Side-chain swaps in a nanobody against a RidA family protein

The target, a RidA family protein from Bacteroidota: MESTSNYENRIGFSRAVRVRDIIAVSGTAPLLPNGKTASPGDAYAQTLRCFEIMADAVKDVGGDIADTVRTRIYLRQREDWTDAARAHAEFFMDVKPACTFVVVKGFIQDEWLVETELDCIVSEHQALL

The starting nanobody (VHH): QVQLVESGGGSVQAGGSLRLSCVASGDTSKYNVMGWFRQAPGKEREGVAALSVYEGKTYYADSVKGRFTVSLDNAKNTVYLQMNSLKPEDTALYYCAAGYVPYFRVFRPESYKYWGQGTQVTVSA

The site combines helical target residues, including A45, L48, R49, E52, E90 and F91, with loop residues such as L32, P33 and S39. The binder's CDR1 meets S39, its CDR2 spans L32, P33, R49 and E52, and its CDR3 runs from S39 across L48 to E90 and F91. Numbering is sequential along each chain and follows no antibody scheme.

All structures and effects on binding are computed estimates, untested by experiment. Each round makes swaps in the reference, the best binder so far, which is initially the starting nanobody.

Round 1. S29->F/E55->D. In CDR1, S29 forms a backbone hydrogen bond with target S39. In CDR2, E55 makes a salt bridge to target R49 while lying against the acidic E52 and D56. The prediction is a worse binder, with no reliable placement on the target. Aspartate may be too short to reach R49, or phenylalanine too bulky for position 29.

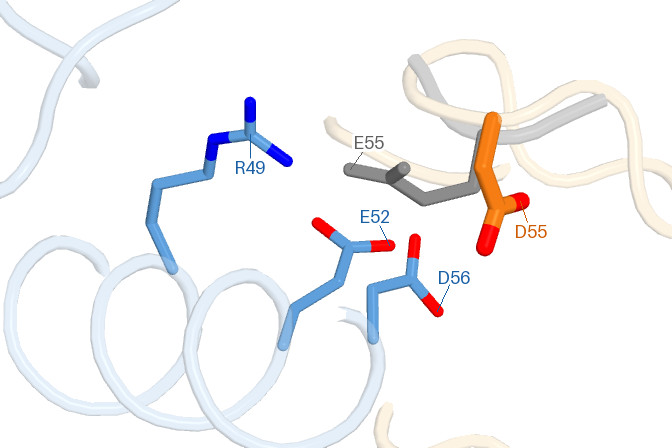
E55->D laid onto the reference pose near target R49, E52 and D56, with the old side chain gray, the new one orange and target residues blue. Dashes in these pictures mark polar contacts in a single prediction; the description keeps to bonds found in a majority of the models.

Round 2. Y54->F/E55->T. Y54 in CDR2 rests on target L32, P33 and R49, and its neighbor E55 pairs with R49. The variant is predicted to bind worse, and its position is uncertain. Phenylalanine keeps the ring whereas threonine gives up the charge, making E55->T the likelier cause, though neither swap is isolated.

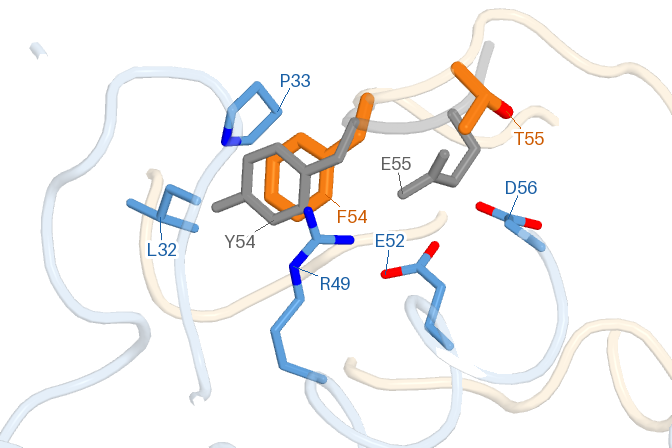
Y54->F/E55->T with target L32, P33, R49, E52 and D56.

Round 3. S52->I/Y103->F. The binder's S52, in CDR2, hydrogen-bonds to the target's E52, and Y103 in CDR3 leans on target F91. The swaps are expected to destabilize the complex. No dependable pose emerges. Isoleucine cannot donate a side-chain hydrogen bond and may crowd the glutamate, but the loss of the tyrosine hydroxyl could also contribute.

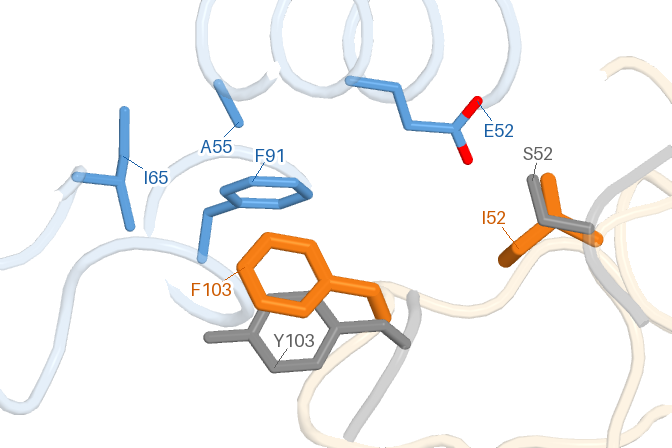
S52->I/Y103->F with target E52, A55, I65 and F91.

Round 4. Y103->D/F104->Y. Both CDR3 rings touch target F91, and F104 also meets E90. The computed effect is reduced affinity, with the binding mode unresolved. Aspartate plausibly suits this patch poorly, since it brings negative charge toward a hydrophobic ring and a glutamate.

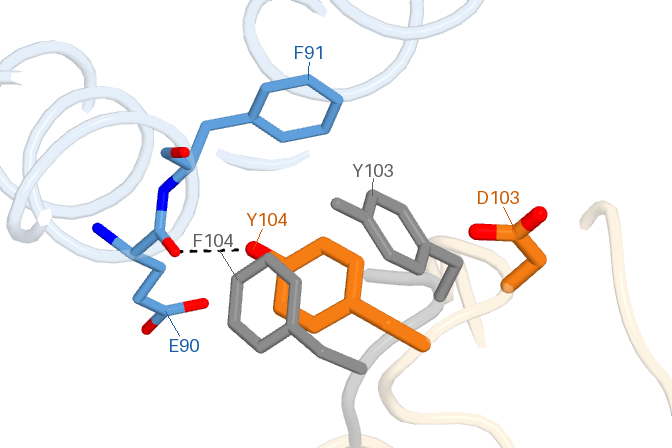
Y103->D/F104->Y with target E90 and F91.

Round 5. Y54->L. The tyrosine covers target L32, P33 and R49. The predicted verdict is an impaired binder, which the model cannot place with confidence. Leucine is also hydrophobic, so the result suggests a need for the reach and flat face of a ring, which can lie against proline and arginine.

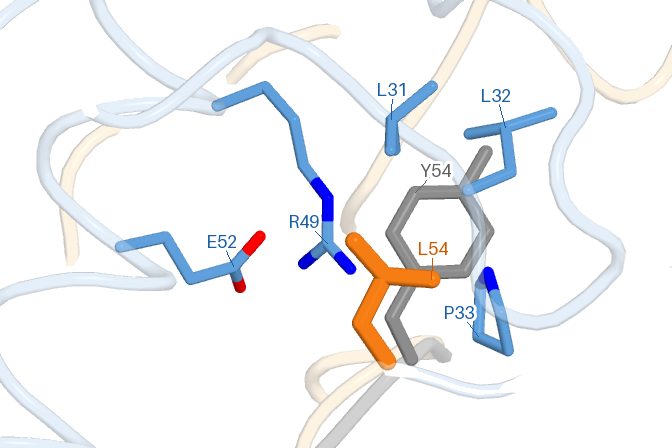
Y54->L laid onto the reference pose near target L31, L32, P33, R49 and E52.

Round 6. E55->K. The glutamate sits between attraction to target R49 and repulsion from E52 and D56. As far as predicted binding goes, reversing its charge is detrimental, and the pose becomes uncertain. Lysine might seem a good match for the acids, but repulsion from R49 may outweigh any such gain.

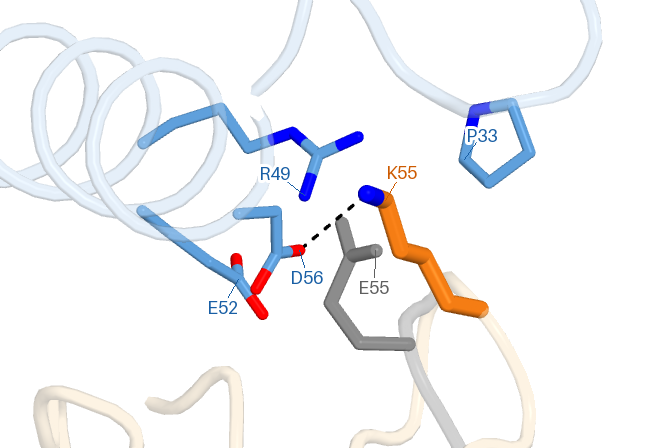
E55->K with target P33, R49, E52 and D56.

Round 7. Y54->D/Y100->M. Y54 lies over target L32, P33 and R49, while Y100 in CDR3 contacts S39 and A45. This is probably a worse binder, according to a prediction that settles on no clear pose. Both swaps remove an aromatic surface, and round 5 suggests that the loss at position 54 could be sufficient.

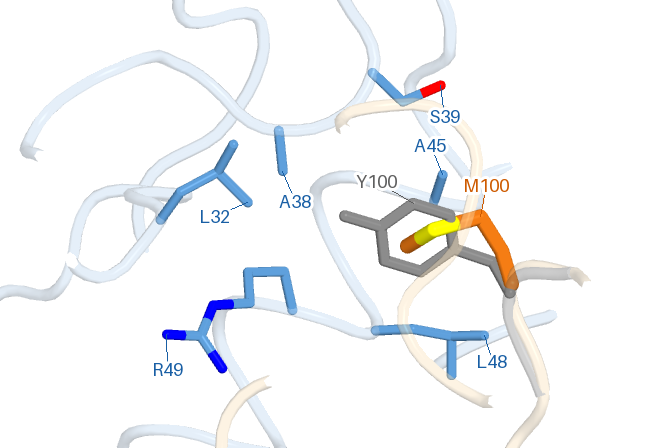
Y100->M laid onto the reference pose near target L32, A38, S39, A45, L48 and R49.

Round 8. S29->Q/Y54->F. S29 bonds through its backbone to target S39, and Y54 contacts L32, P33 and R49. The variant is expected to bind less well and has no trustworthy pose. Glutamine keeps the same backbone atoms, but its length may disturb the close approach of the loops. A cost from Y54->F cannot be excluded.

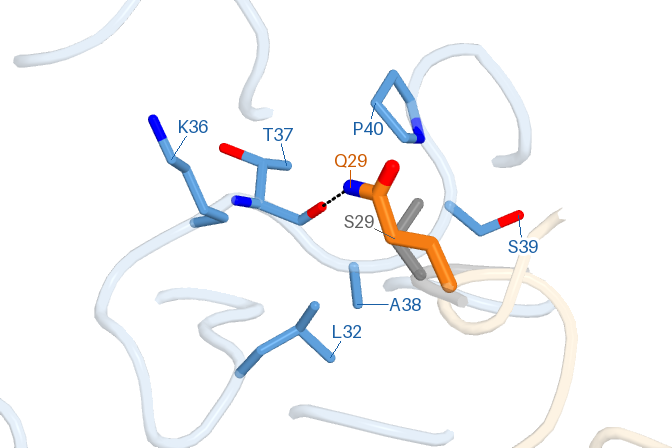
S29->Q with target L32, K36, T37, A38, S39 and P40.

Round 9. V101->I/R105->K. In CDR3, V101 only grazes target L48, and R105 lies against E90. The modeled outcome is a less stable complex of uncertain geometry. Both swaps are conservative, and the contacts do not explain the loss.

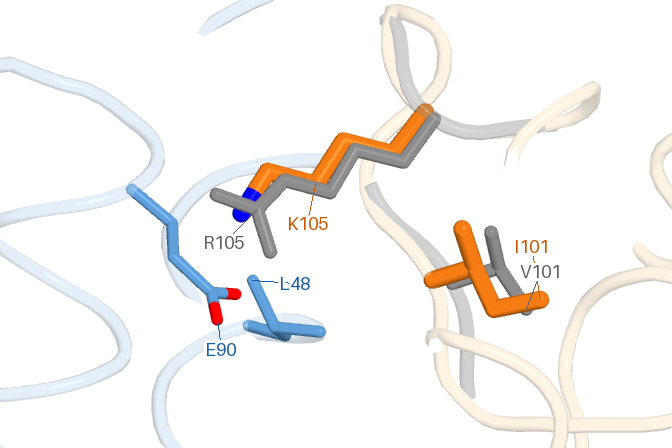
V101->I/R105->K with target L48 and E90.

Round 10. K30->R. The CDR1 lysine rests against target S39. The swap is predicted to be strongly affinity-enhancing, and the variant becomes the reference. R30 lies along target S39 and P40, hydrogen-bonding to S39 and to the backbone of P40. Its guanidinium group offers more donors than lysine's amine and probably anchors this loop.

Elsewhere, binder N32 gains contact with target E52, and Y100 with L48. Binder S52 loses its hydrogen bond to E52, E55 stops pressing on that residue, and Y103 leaves target F91.

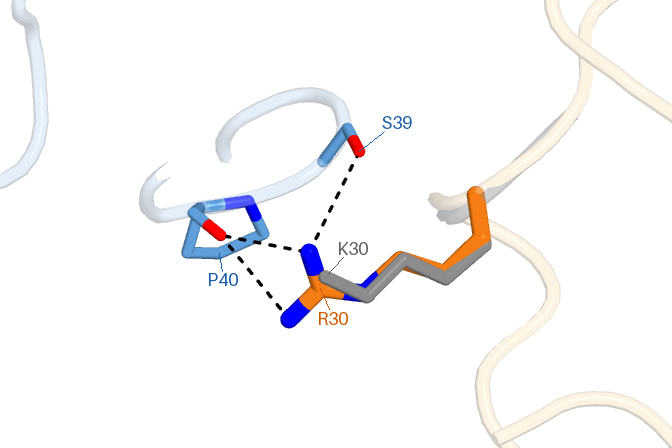
K30->R with target S39 and P40.

Round 11. S29->Y/R105->F. In this reference, S29 is hydrogen-bonded to the backbone of target S39, and R105 forms a salt bridge with E90. The predicted verdict is a severely impaired binder, without a credible pose. The salt bridge cannot survive the swap, but enlarging S29 is also suspect, having accompanied the losses in rounds 1 and 8.

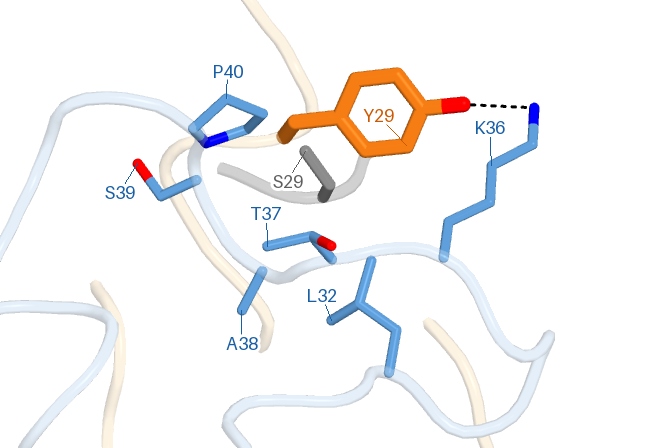
S29->Y with target L32, K36, T37, A38, S39 and P40.

Round 12. V53->I/Y103->P. Neither V53 in CDR2 nor Y103 in CDR3 holds a lasting contact with the target. For predicted binding the pair is beneficial, and both swaps are carried forward. P103 meets target F91, while I53 makes no consistent contact. Binder E55 returns to target E52 as N32 moves off it. Proline may stiffen CDR3 while offering a compact nonpolar surface, although an indirect contribution from I53 is possible.

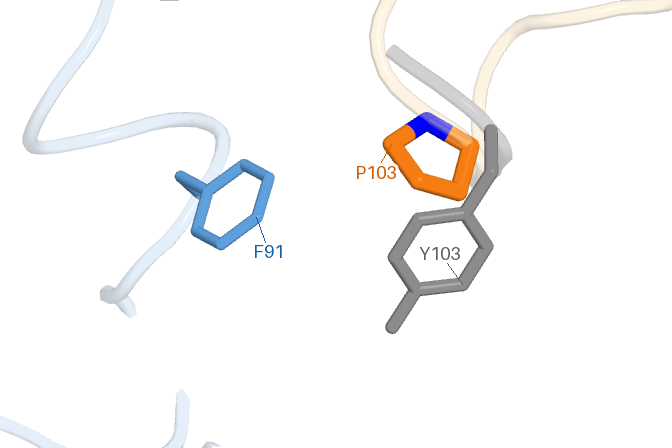
Y103->P with target F91.

Round 13. D27->F. This CDR1 aspartate has no persistent contact with the target. The prediction is a much worse binder that cannot be reliably positioned. Direct contacts offer no explanation. The aspartate may help shape the loop that presents S29 and R30.

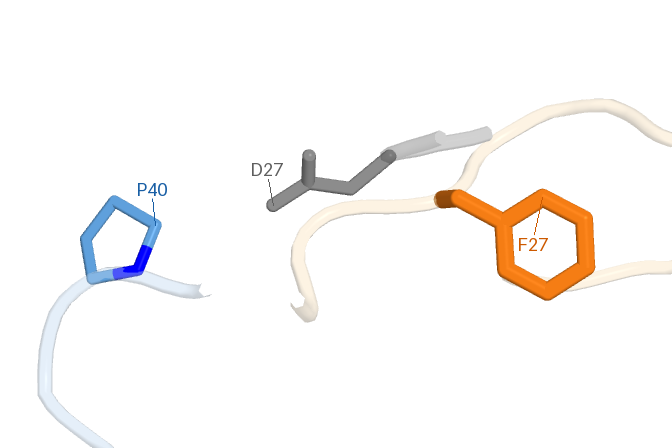
D27->F laid onto the reference pose near target P40.

Round 14. Y100->L/R105->L. Y100 now spans target S39, A45, L48 and R49, and R105 pairs with E90. The variant is predicted to bind far worse, with its pose left in doubt. Leucine probably cannot cover the tyrosine's broad footprint, and it cannot form a salt bridge. The two costs are not separated.

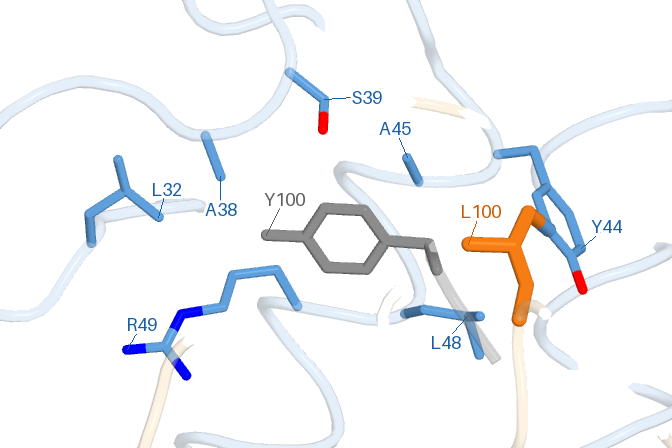
Y100->L with target L32, A38, S39, Y44, A45, L48 and R49.

Round 15. S52->D. The binder's serine only brushes the target's E52. In the model, the swap greatly destabilizes the complex. D52 puts negative charge beside that glutamate, and binder E55 comes close to target D56. Repulsion is the likely cause, showing how a position with little contact can still restrict the choice of side chain.

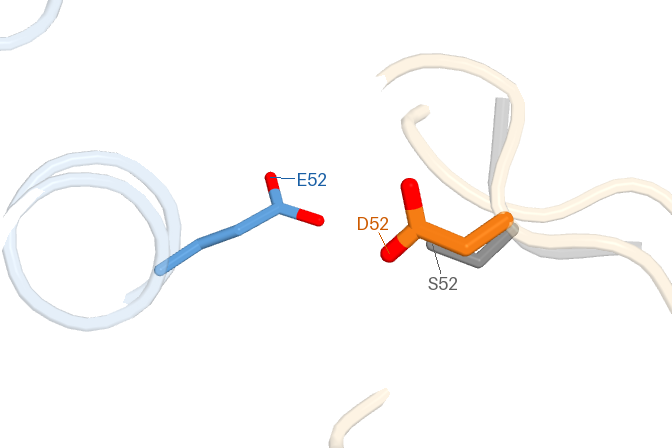
Binder S52->D with target E52.

Round 16. P103->S. The proline sits against target F91. The swap is computed to be affinity-reducing. S103 keeps no regular contact, and binder E55 slips away from target E52. This single swap supports a role for proline itself, presumably through its nonpolar ring, its rigidity or both.

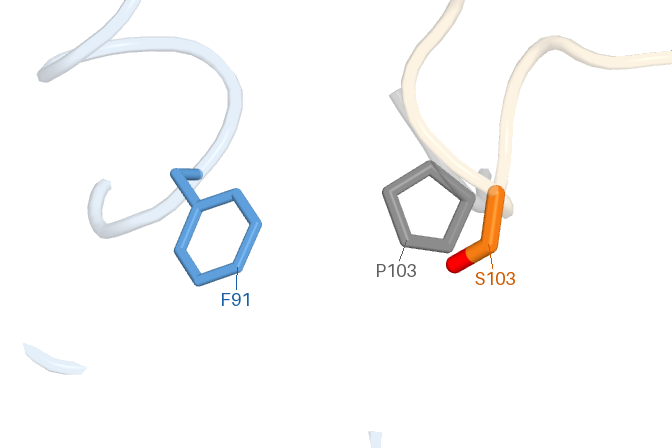
P103->S with target F91.

Round 17. Y54->F/F104->M. Y54 rests on target L32, P33 and R49, while F104 makes only a glancing contact with E90. The predicted verdict is an improved binder, and this becomes the reference. F54 keeps the tyrosine's partners, M104 reaches target F91, and binder Y100 loses contact with L48. Flexible methionine may fit the F91 ring better, though neither swap is tested alone. Y54->F is evidently tolerated here, which points toward its partner swaps in rounds 2 and 8.

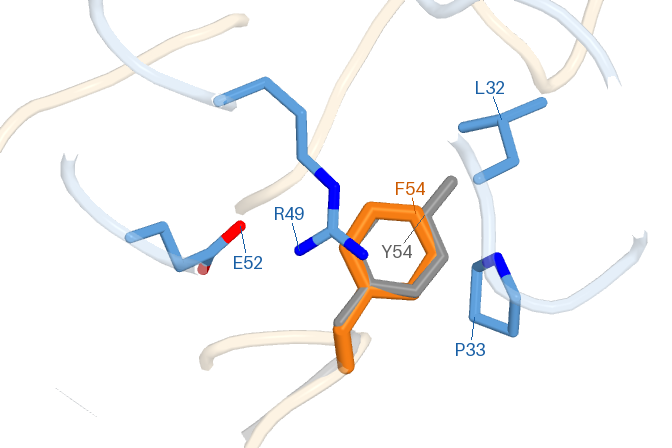
Y54->F with target L32, P33, R49 and E52.

Round 18. F54->Y/R105->F. F54 covers target L32, P33 and R49, and R105 is salt-bridged to E90. As far as predicted binding goes, the pair is about neutral, so the reference stays. Y54 keeps the same partners, F105 touches E90 without a salt bridge, and binder Y100 regains target L48. Unless the swaps offset each other, neither the hydroxyl nor the salt bridge is essential. That shifts suspicion toward S29->Y in round 11 and Y100->L in round 14.

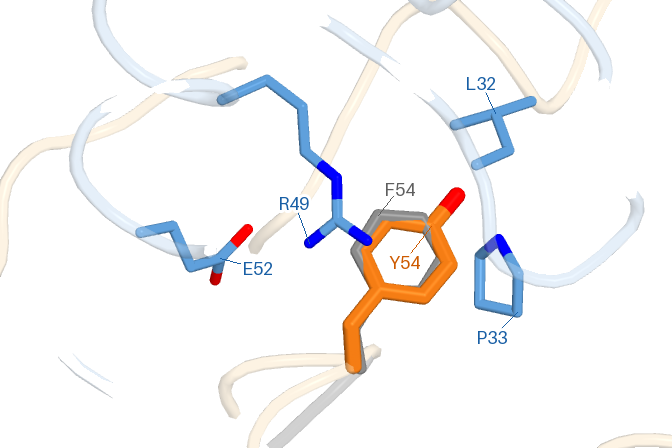
F54->Y with target L32, P33, R49 and E52.

The best design comes from round 17 and carries K30->R/V53->I/Y54->F/Y103->P/F104->M. It is predicted to bind far better than the starting nanobody, with a confidently modeled interface.

Its sequence: QVQLVESGGGSVQAGGSLRLSCVASGDTSRYNVMGWFRQAPGKEREGVAALSIFEGKTYYADSVKGRFTVSLDNAKNTVYLQMNSLKPEDTALYYCAAGYVPPMRVFRPESYKYWGQGTQVTVSA

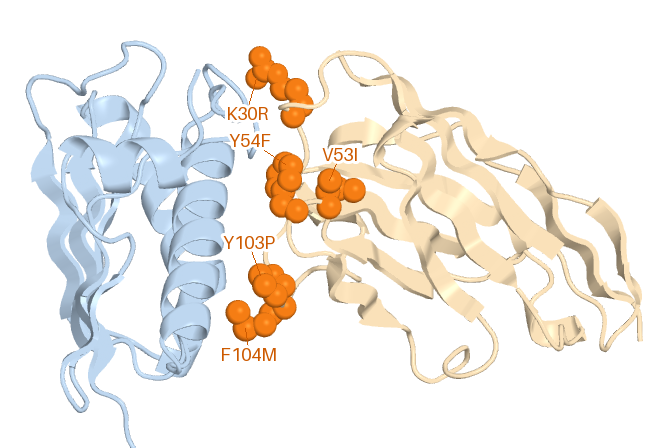
The final complex, with the target pale blue, the binder pale orange and side chains that differ from the start as orange spheres.

The predictions favor a binder anchored to the target's S39 and P40 loop. Arginine at binder position 30 supplies hydrogen bonds there and gives the clearest single gain. Nearby, they favor keeping the small S29 and keeping D27, despite its lack of direct contact.

Across the middle of the site they favor aromatic rings: phenylalanine or tyrosine at binder position 54 over target L32, P33 and R49, and tyrosine at 100 against S39 and A45, although Y100 is only ever swapped in pairs. The target's E52 suits neutral polar partners, and binder N32 and S52 both hydrogen-bond to it in the final model. Every variant replacing binder E55 fares worse, yet its salt bridge is absent from that model, so its role is uncertain.

At the other end, binder P102 contacts target L48 and E90, and target F91 is best served by the nonpolar P103 and M104. Binder R105 pairs with E90, though phenylalanine appears tolerable there. The predictions argue against bulk at binder position 29, a nonaromatic side chain at 54, lysine at 55, serine at 103 and, especially, phenylalanine at 27 or an acid at 52 facing the target's glutamate.